The target was a bacterial DUF2384 domain-containing protein, and the sequence used may represent just one domain of it.

Target sequence: MTFAQKKASISFLQGLRENGIISPRLFAEQFRVDLETLADLAHVPPEAISHVPESELLQDYMRNAASVISTLLESSDLDIERAITWFRHAPLIELGGATAEHYVSQGKTASVHGYVLTLAAGATG

The binder was a nanobody (VHH) with this starting sequence: EVQLVESGGGLVQPGGSLTLSCAASGSTIGIVIMAWYRQAPGKKRELVAGITIDGGAKYMDSVKGRFTISRDNAKNSVYLQMNSLRAEDTAVYYCAAEVMRGFDFTDYWGQGTLVTVSS

Predicted starting complex, target first:
């Protein structure tokens, strides 16, 4: 992990926060999802986005997703745009072919982190 | 490896329409984005339209409302419907695919198909 990788990761995480929490609006903008999709991924009703942005389920999903992006930025040469594309669209064949987005939504964030770190260790060759 | 084959280019009058097609073959697992680029003589290659695997489309400003990008995931194919064509749309159009495997990303390009808009 380089200084630039760590700086990119910190800057990304700071850009999602507002008033001490992760902002669903800033998160959705950065991850390029609409708010209804964010609610589905976080397993909250759509009205929670505006009425209870601090809800534990919503914050947990967003925190977990952001942590995967942070790990990608710190452990690879991906820039932020490609990290988001990887998260949302790359099939994780070794985990069953779904996306990191899907696995994080299903509570399997630890598996995604382990996969990212395994790829990073193999790529150091 | 991914191979991209474009088709549908040709000569058309101003105001006319064309549909470009691009079929991907080979090792297509991991394609995350497909796109159309164009290059007129003496100009830089520019992104015309792109589409993600889940259907999110983006367009350059000058083609919005005239061009539509679409995809058929079963055929690993992408299409560009070009309507209300203008002389400035004359270019070689290239299909591109971005493939991600692990942390590696690779861009693949077709050989291009010529579109000429002329009276």

The site on the target comprised Leu72, Arg82, Thr85, Trp86, Arg88, His89, Ile93, Val116, Leu119 and Ala120 in helices, and Arg32, Val33, Asp34, Ser76, Leu78, Ala90 and Pro91 in loops. Numbering is sequential along each chain and follows no antibody scheme. All structures and binding outcomes here were computed, and none was measured. Each trial was compared with the parent, meaning the best design up to that point. The first parent was the starting nanobody, which could not be placed on the target with confidence.

In trial 1, Phe103Leu in CDR3 was predicted to improve binding. The nanobody now took up a defined pose, with its Leu103 resting against target Trp86, Leu119 and Ala120. A branched aliphatic side chain probably fitted this hydrophobic patch better than a rigid ring did. The variant became the parent.

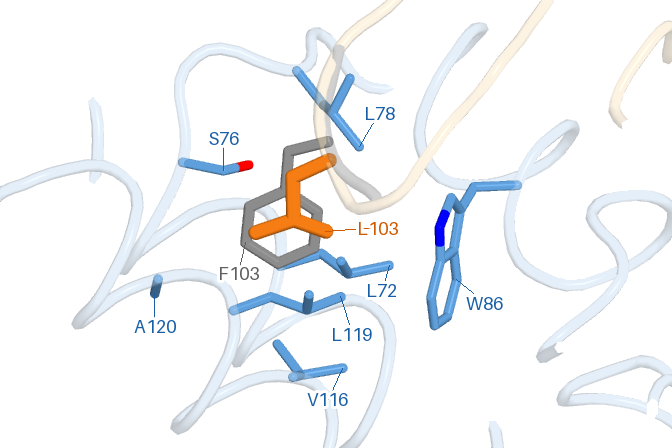
Phe103Leu is shown with the old side chain in gray, the new one in orange and target residues, including Trp86, Leu119 and Ala120, in blue. Dashes in these pictures mark polar contacts in a single prediction; a bond that most other predictions lack is treated as absent in the text.

In trial 2, predicted affinity for the Ile53Thr variant went up. Ile53 in CDR2 had only leaned against target His89, whereas threonine formed a hydrogen bond to it. Threonine keeps the beta branch of isoleucine and adds a hydroxyl, which plausibly made it a better partner for the polar imidazole ring. The change was carried forward with Leu103.

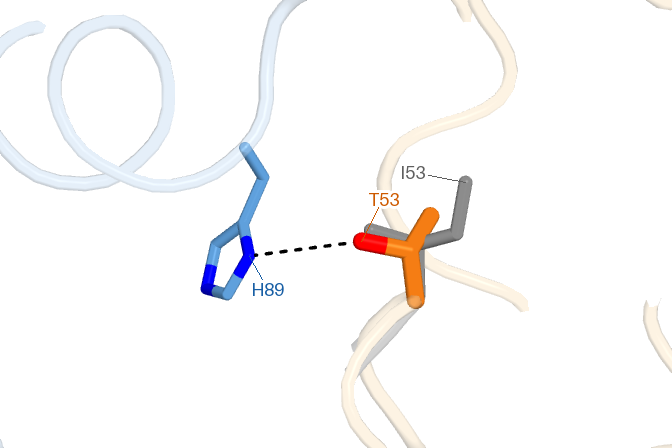
Ile53Thr is shown beside target His89.

In trial 3, the Val32Tyr mutant was expected to bind less avidly than the parent. Val32 in CDR1 had touched target Thr85, His89 and Ala90, and tyrosine kept only the first two. Binder Met100 and Phe105 gained contacts with target His89 and Thr85, respectively, but binder Ile33, Thr52 and Asp54 lost theirs with target Thr85, His89 and Arg88, the last a salt bridge. The larger ring seemed to have shifted the interface, and valine was retained.

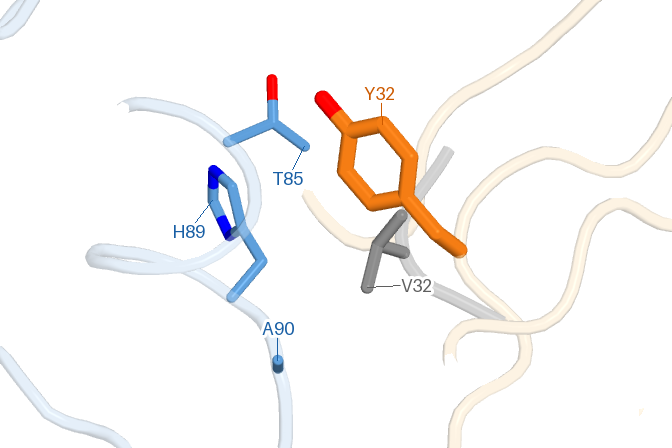
Val32Tyr is shown with target Thr85, His89 and Ala90.

In trial 4, Ile33Leu with Asp104Arg probably impaired binding, according to the prediction. Ile33 in CDR1 had lain against target Thr85, a contact that the differently branched leucine did not hold. Asp104 in CDR3 had only grazed target Thr124 and Gly125, and arginine found no lasting partner. The lost packing may have mattered, but neither change was tested alone, and neither was kept.

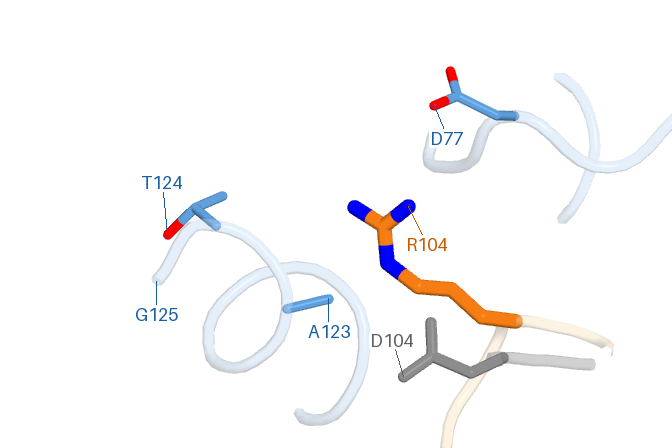
Asp104Arg is shown with target Asp77, Ala123, Thr124 and Gly125.

In trial 5, predicted affinity for the Leu103Trp variant fell sharply. Binder Leu103 had nestled against target Trp86, Leu119 and Ala120, but with tryptophan the nanobody had no reliable pose. This echoed the starting phenylalanine and suggested that the patch had little room for an aromatic ring.

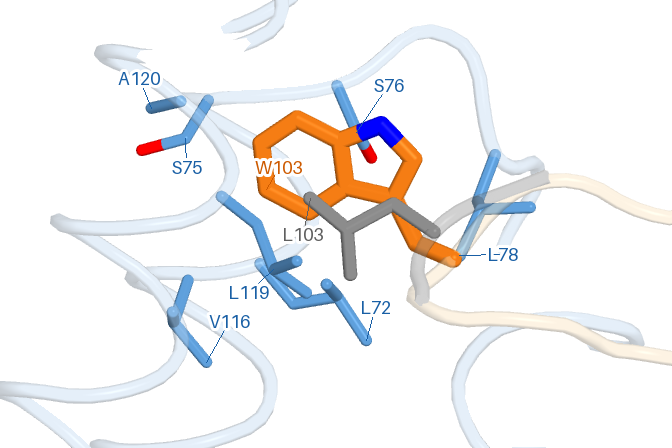
Leu103Trp is shown with target residues including Leu72, Leu78, Val116, Leu119 and Ala120.

In trial 6, the mutant carrying Glu98Trp and Gly102Met was expected to bind far less avidly than the parent. In the parent's CDR3, Glu98 formed a salt bridge with target Arg82, and the Gly102 backbone hydrogen-bonded to target Trp86. The mutant could not be confidently positioned. Removing the charge, crowding the glycine's close approach, or both could have been responsible.

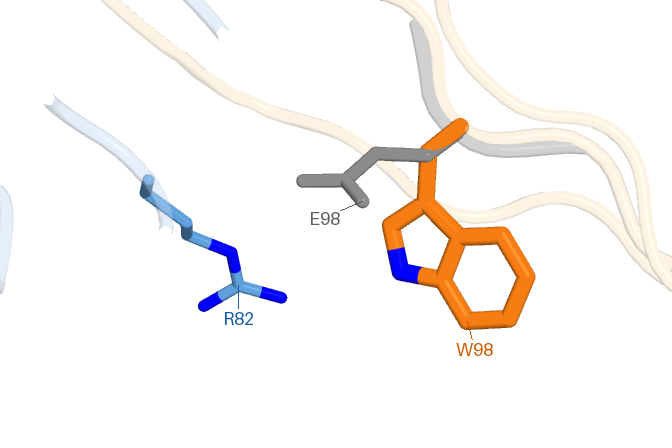
Glu98Trp is shown near target Arg82, with the variant laid onto the parent's pose.

In trial 7, Arg101Tyr was predicted to make essentially no difference to binding. Neither side chain at this CDR3 position held a steady contact with the target, which may explain why an aromatic ring could stand in for a positive charge. The parent kept its arginine.

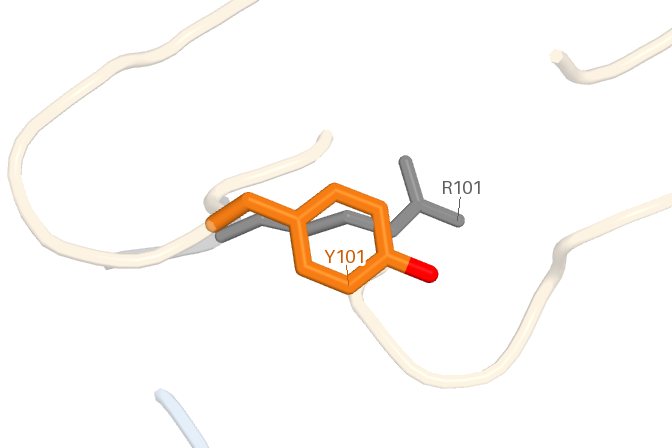
Arg101Tyr is shown with no target residue close enough to be drawn.

In trial 8, predicted affinity for the Leu103Tyr variant dropped steeply. Of leucine's target partners, Trp86, Leu119 and Ala120, tyrosine retained only Leu119. The neighboring binder Gly102 also lost its backbone hydrogen bond to target Trp86. Phenylalanine, tryptophan and tyrosine had now all ranked below leucine, so shape appeared to count for more here than hydrophobic bulk.

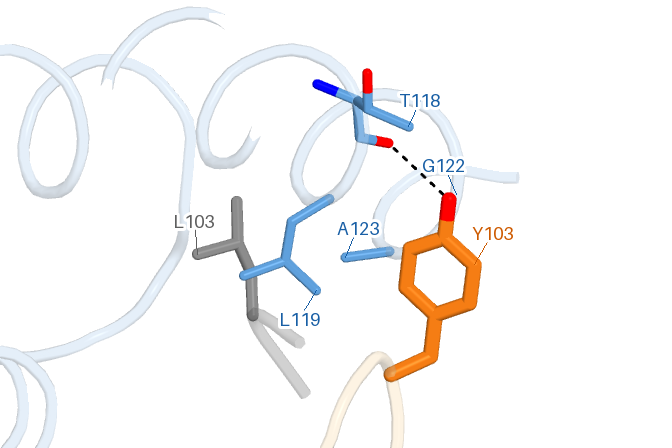
Leu103Tyr is shown with target Thr118, Leu119, Gly122 and Ala123, with the parent laid onto the new pose.

In trial 9, the Phe105Glu mutant was expected to bind less tightly than the parent. Phe105 in CDR3 had packed against target Leu78 and Arg82. Glutamate stayed against that arginine and formed a salt bridge with it, but the Leu78 contact disappeared, as did the bridge from binder Asp107 to target Arg82. The change seemed merely to trade one ion pair for another while giving up hydrophobic packing.

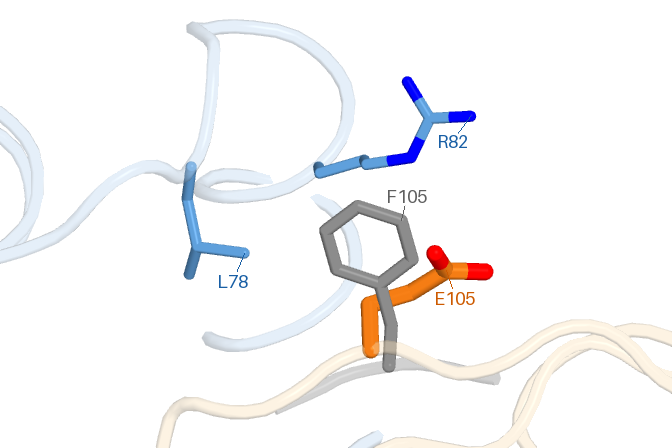
Phe105Glu is shown with target Leu78 and Arg82.

In trial 10, Val99Thr was predicted to weaken binding. Neither residue at this CDR3 position consistently touched the target, so the contacts did not explain the result. One possibility was that a hydroxyl in place of a methyl group disturbed the loop's own packing.

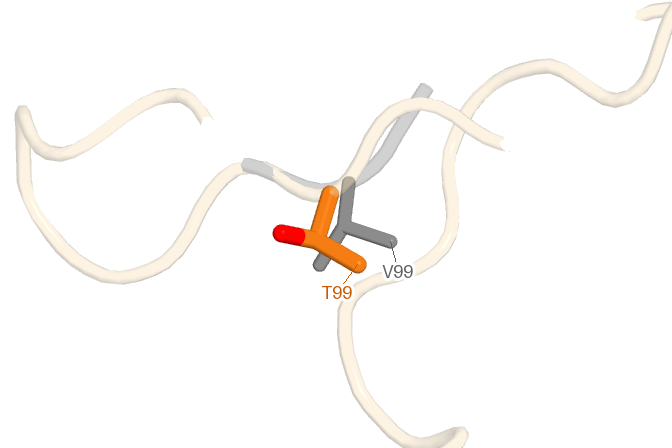
Val99Thr is shown without target residues, as none lay close enough.

In trial 11, computed affinity for the Glu98Arg variant went down by a wide margin. Binder Glu98 had been paired with target Arg82, and reversing its charge left no dependable pose, plausibly because two positive groups would have faced each other. Unlike trial 6, this isolated position 98 and supported a need for the acid there.

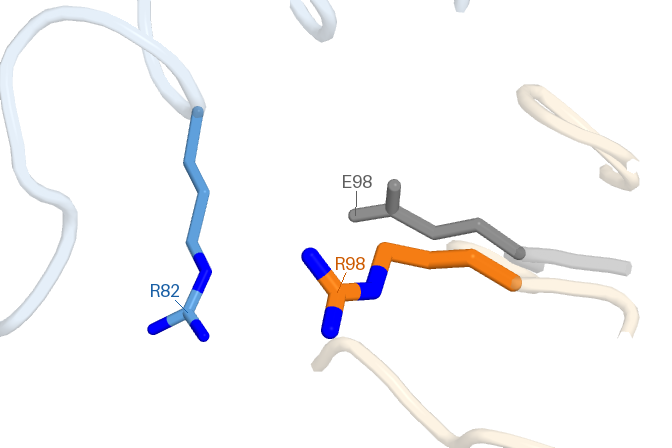
Glu98Arg is shown beside target Arg82.

In trial 12, the Gly30Tyr mutant was modelled as binding less avidly than the parent. Gly30 in CDR1 had just brushed target Pro91, while tyrosine reached target His89, packing against it and forming a hydrogen bond. However, binder Val32 came away from target His89 and Ala90, and binder Ile33 from target Thr85. The new contacts apparently did not repay those they displaced.

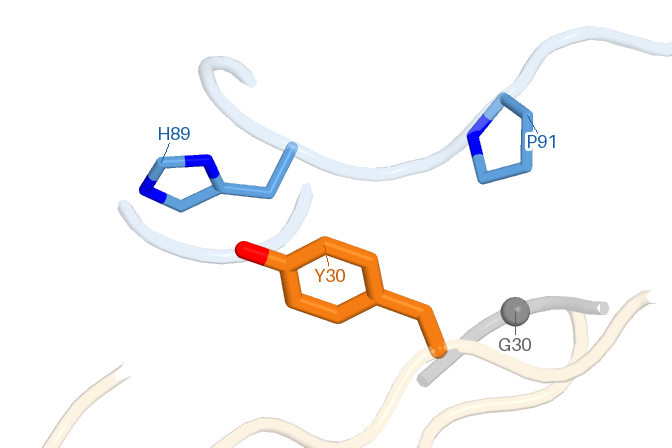
Gly30Tyr is shown with target His89 and Pro91.

In trial 13, Thr52Gln was predicted to impair binding severely. Thr52 in CDR2 had sat against target His89, and glutamine kept that contact while adding a hydrogen bond to the same residue. The contacts therefore did not account for the loss. The longer, more flexible side chain may have been costly to accommodate where a compact one had fitted.

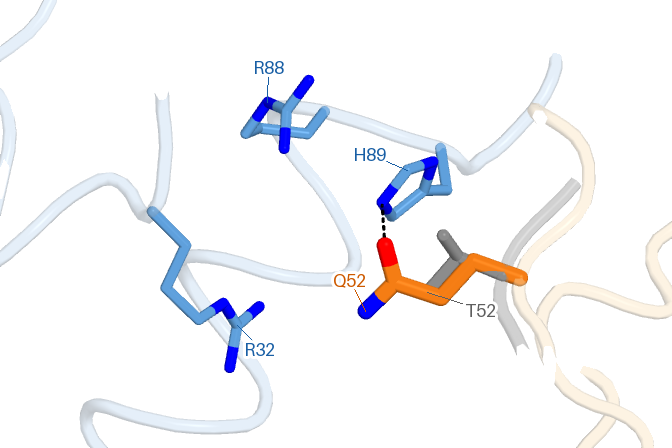
Thr52Gln is shown with target Arg32, Arg88 and His89.

In trial 14, predicted affinity for the variant combining Gly30Arg and Arg101Lys went down. Binder position 30 exchanged a glancing contact with target Pro91 for an equally faint one with target Ile93, and binder position 101 still had no steady partner. Next to it, Met100 lost its packing against target Arg82 and Thr85. That hinted at a shift in CDR3, though it could not be assigned to either change.

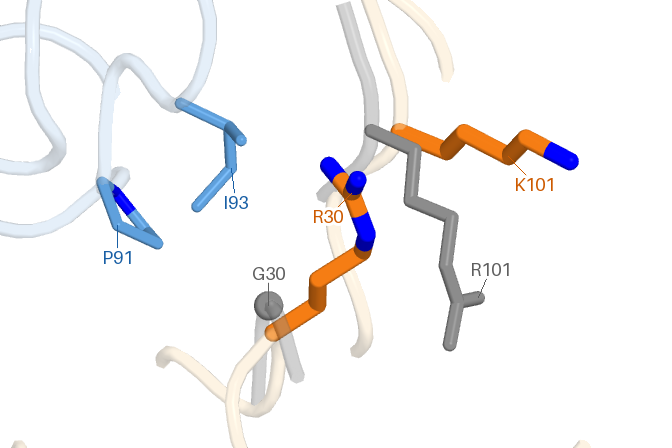
Gly30Arg and Arg101Lys are shown with target Pro91 and Ile93.

In trial 15, the Arg101Gly mutant was expected to bind much less avidly than the parent. Neither residue engaged the target steadily, yet binder Met100 again lost its contacts with target Arg82 and Thr85. Since tyrosine had been tolerated here, the missing charge was an unlikely cause. More probably, glycine made CDR3 too flexible to hold its neighbors in place.

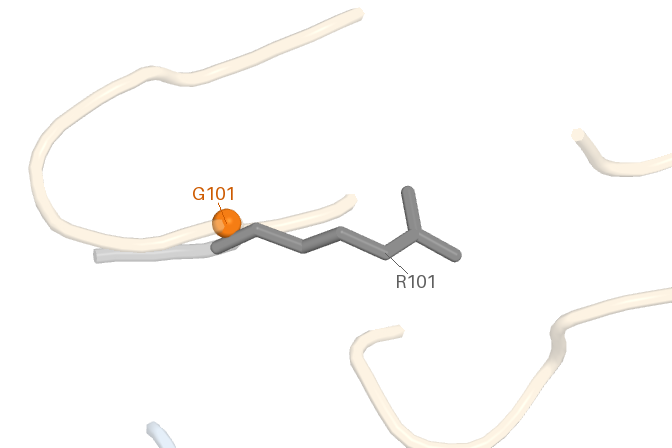
Arg101Gly is shown with no target residue near enough to appear.

In trial 16, Asp54Thr with Asp107Lys was predicted to impair binding. Thr54 in CDR2 still touched target His89 but lacked the aspartate's salt bridge to target Arg88, and Lys107 in CDR3 gave up the bridge to target Arg82. Binder Met100 moved from target Arg82 and Thr85 to target Leu78, which binder Phe105 no longer reached. Removing acids opposite arginines was a likely cause, although their separate contributions were unknown. The parent still carried only Phe103Leu and Ile53Thr.

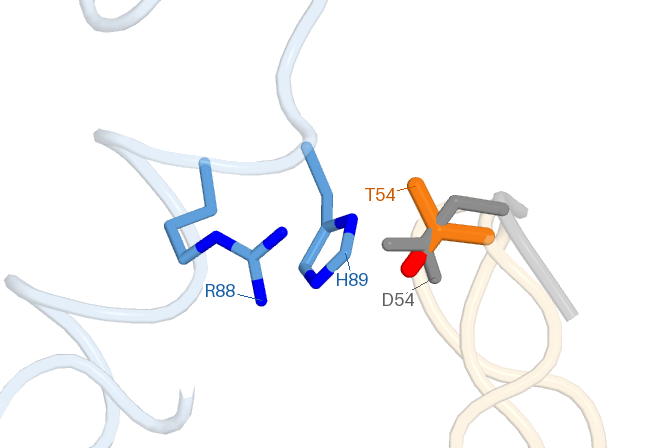
Asp54Thr is shown with target Arg88 and His89.

In trial 17, predicted affinity for the variant combining Gly56Arg and Met100Val went up. Gly56 in CDR2 had made no stable contact, whereas arginine lay against target Arg32 and hydrogen-bonded to its backbone, an interaction available despite their like charges. In CDR3, Met100 had touched target Arg82, Thr85 and Trp86. The shorter valine met target Ala90 instead, and binder Phe105 gained contacts with target Thr85 and Trp86, perhaps using the vacated space. The gain could have come from either change or both, and both were kept.

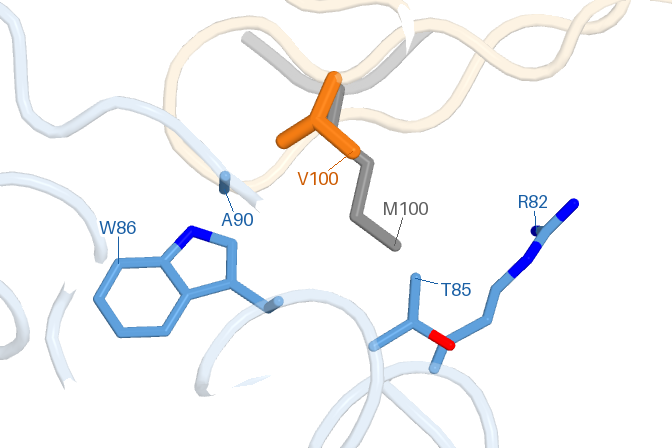
Met100Val is shown with target Arg82, Thr85, Trp86 and Ala90.

The best design overall carried Ile53Thr, Gly56Arg, Met100Val and Phe103Leu. It ranked far above the start in predicted binding, and its modelled interface was moderately confident.

Final sequence: EVQLVESGGGLVQPGGSLTLSCAASGSTIGIVIMAWYRQAPGKKRELVAGITTDGRAKYMDSVKGRFTISRDNAKNSVYLQMNSLRAEDTAVYYCAAEVVRGLDFTDYWGQGTLVTVSS

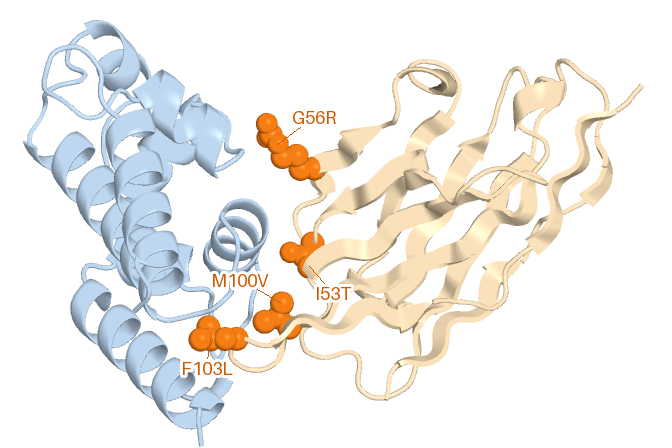
The whole final complex is shown with the target in pale blue, the binder in pale orange and the side chains that differ from the start as orange spheres.

Against this target, the predictions favored a CDR3 that combined closely fitted hydrophobic groups with negative charge. It had leucine at 103 against target Trp86, Leu119 and Ala120, phenylalanine at 105 across target Leu78, Arg82, Thr85 and Trp86, and glutamate at 98 opposite target Arg82. Its Gly102 supplied a backbone hydrogen bond to target Trp86. Around target His89, compact binder residues were preferred: Val32, Thr52, a hydrogen-bonding Thr53, and Asp54, which also paired with target Arg88. Binder Arg56 and Val100, reaching target Arg32 and Ala90, were favored as a pair.

The predictions disfavored aromatic rings at binder position 103, bulkier side chains at 30, 32 and 52, polar replacements at 99 and 105, and the removal or reversal of acids facing the target's arginines. They also argued against glycine at binder position 101, even without a direct contact there. An added hydrogen bond or salt bridge was not enough by itself, particularly when it displaced existing packing.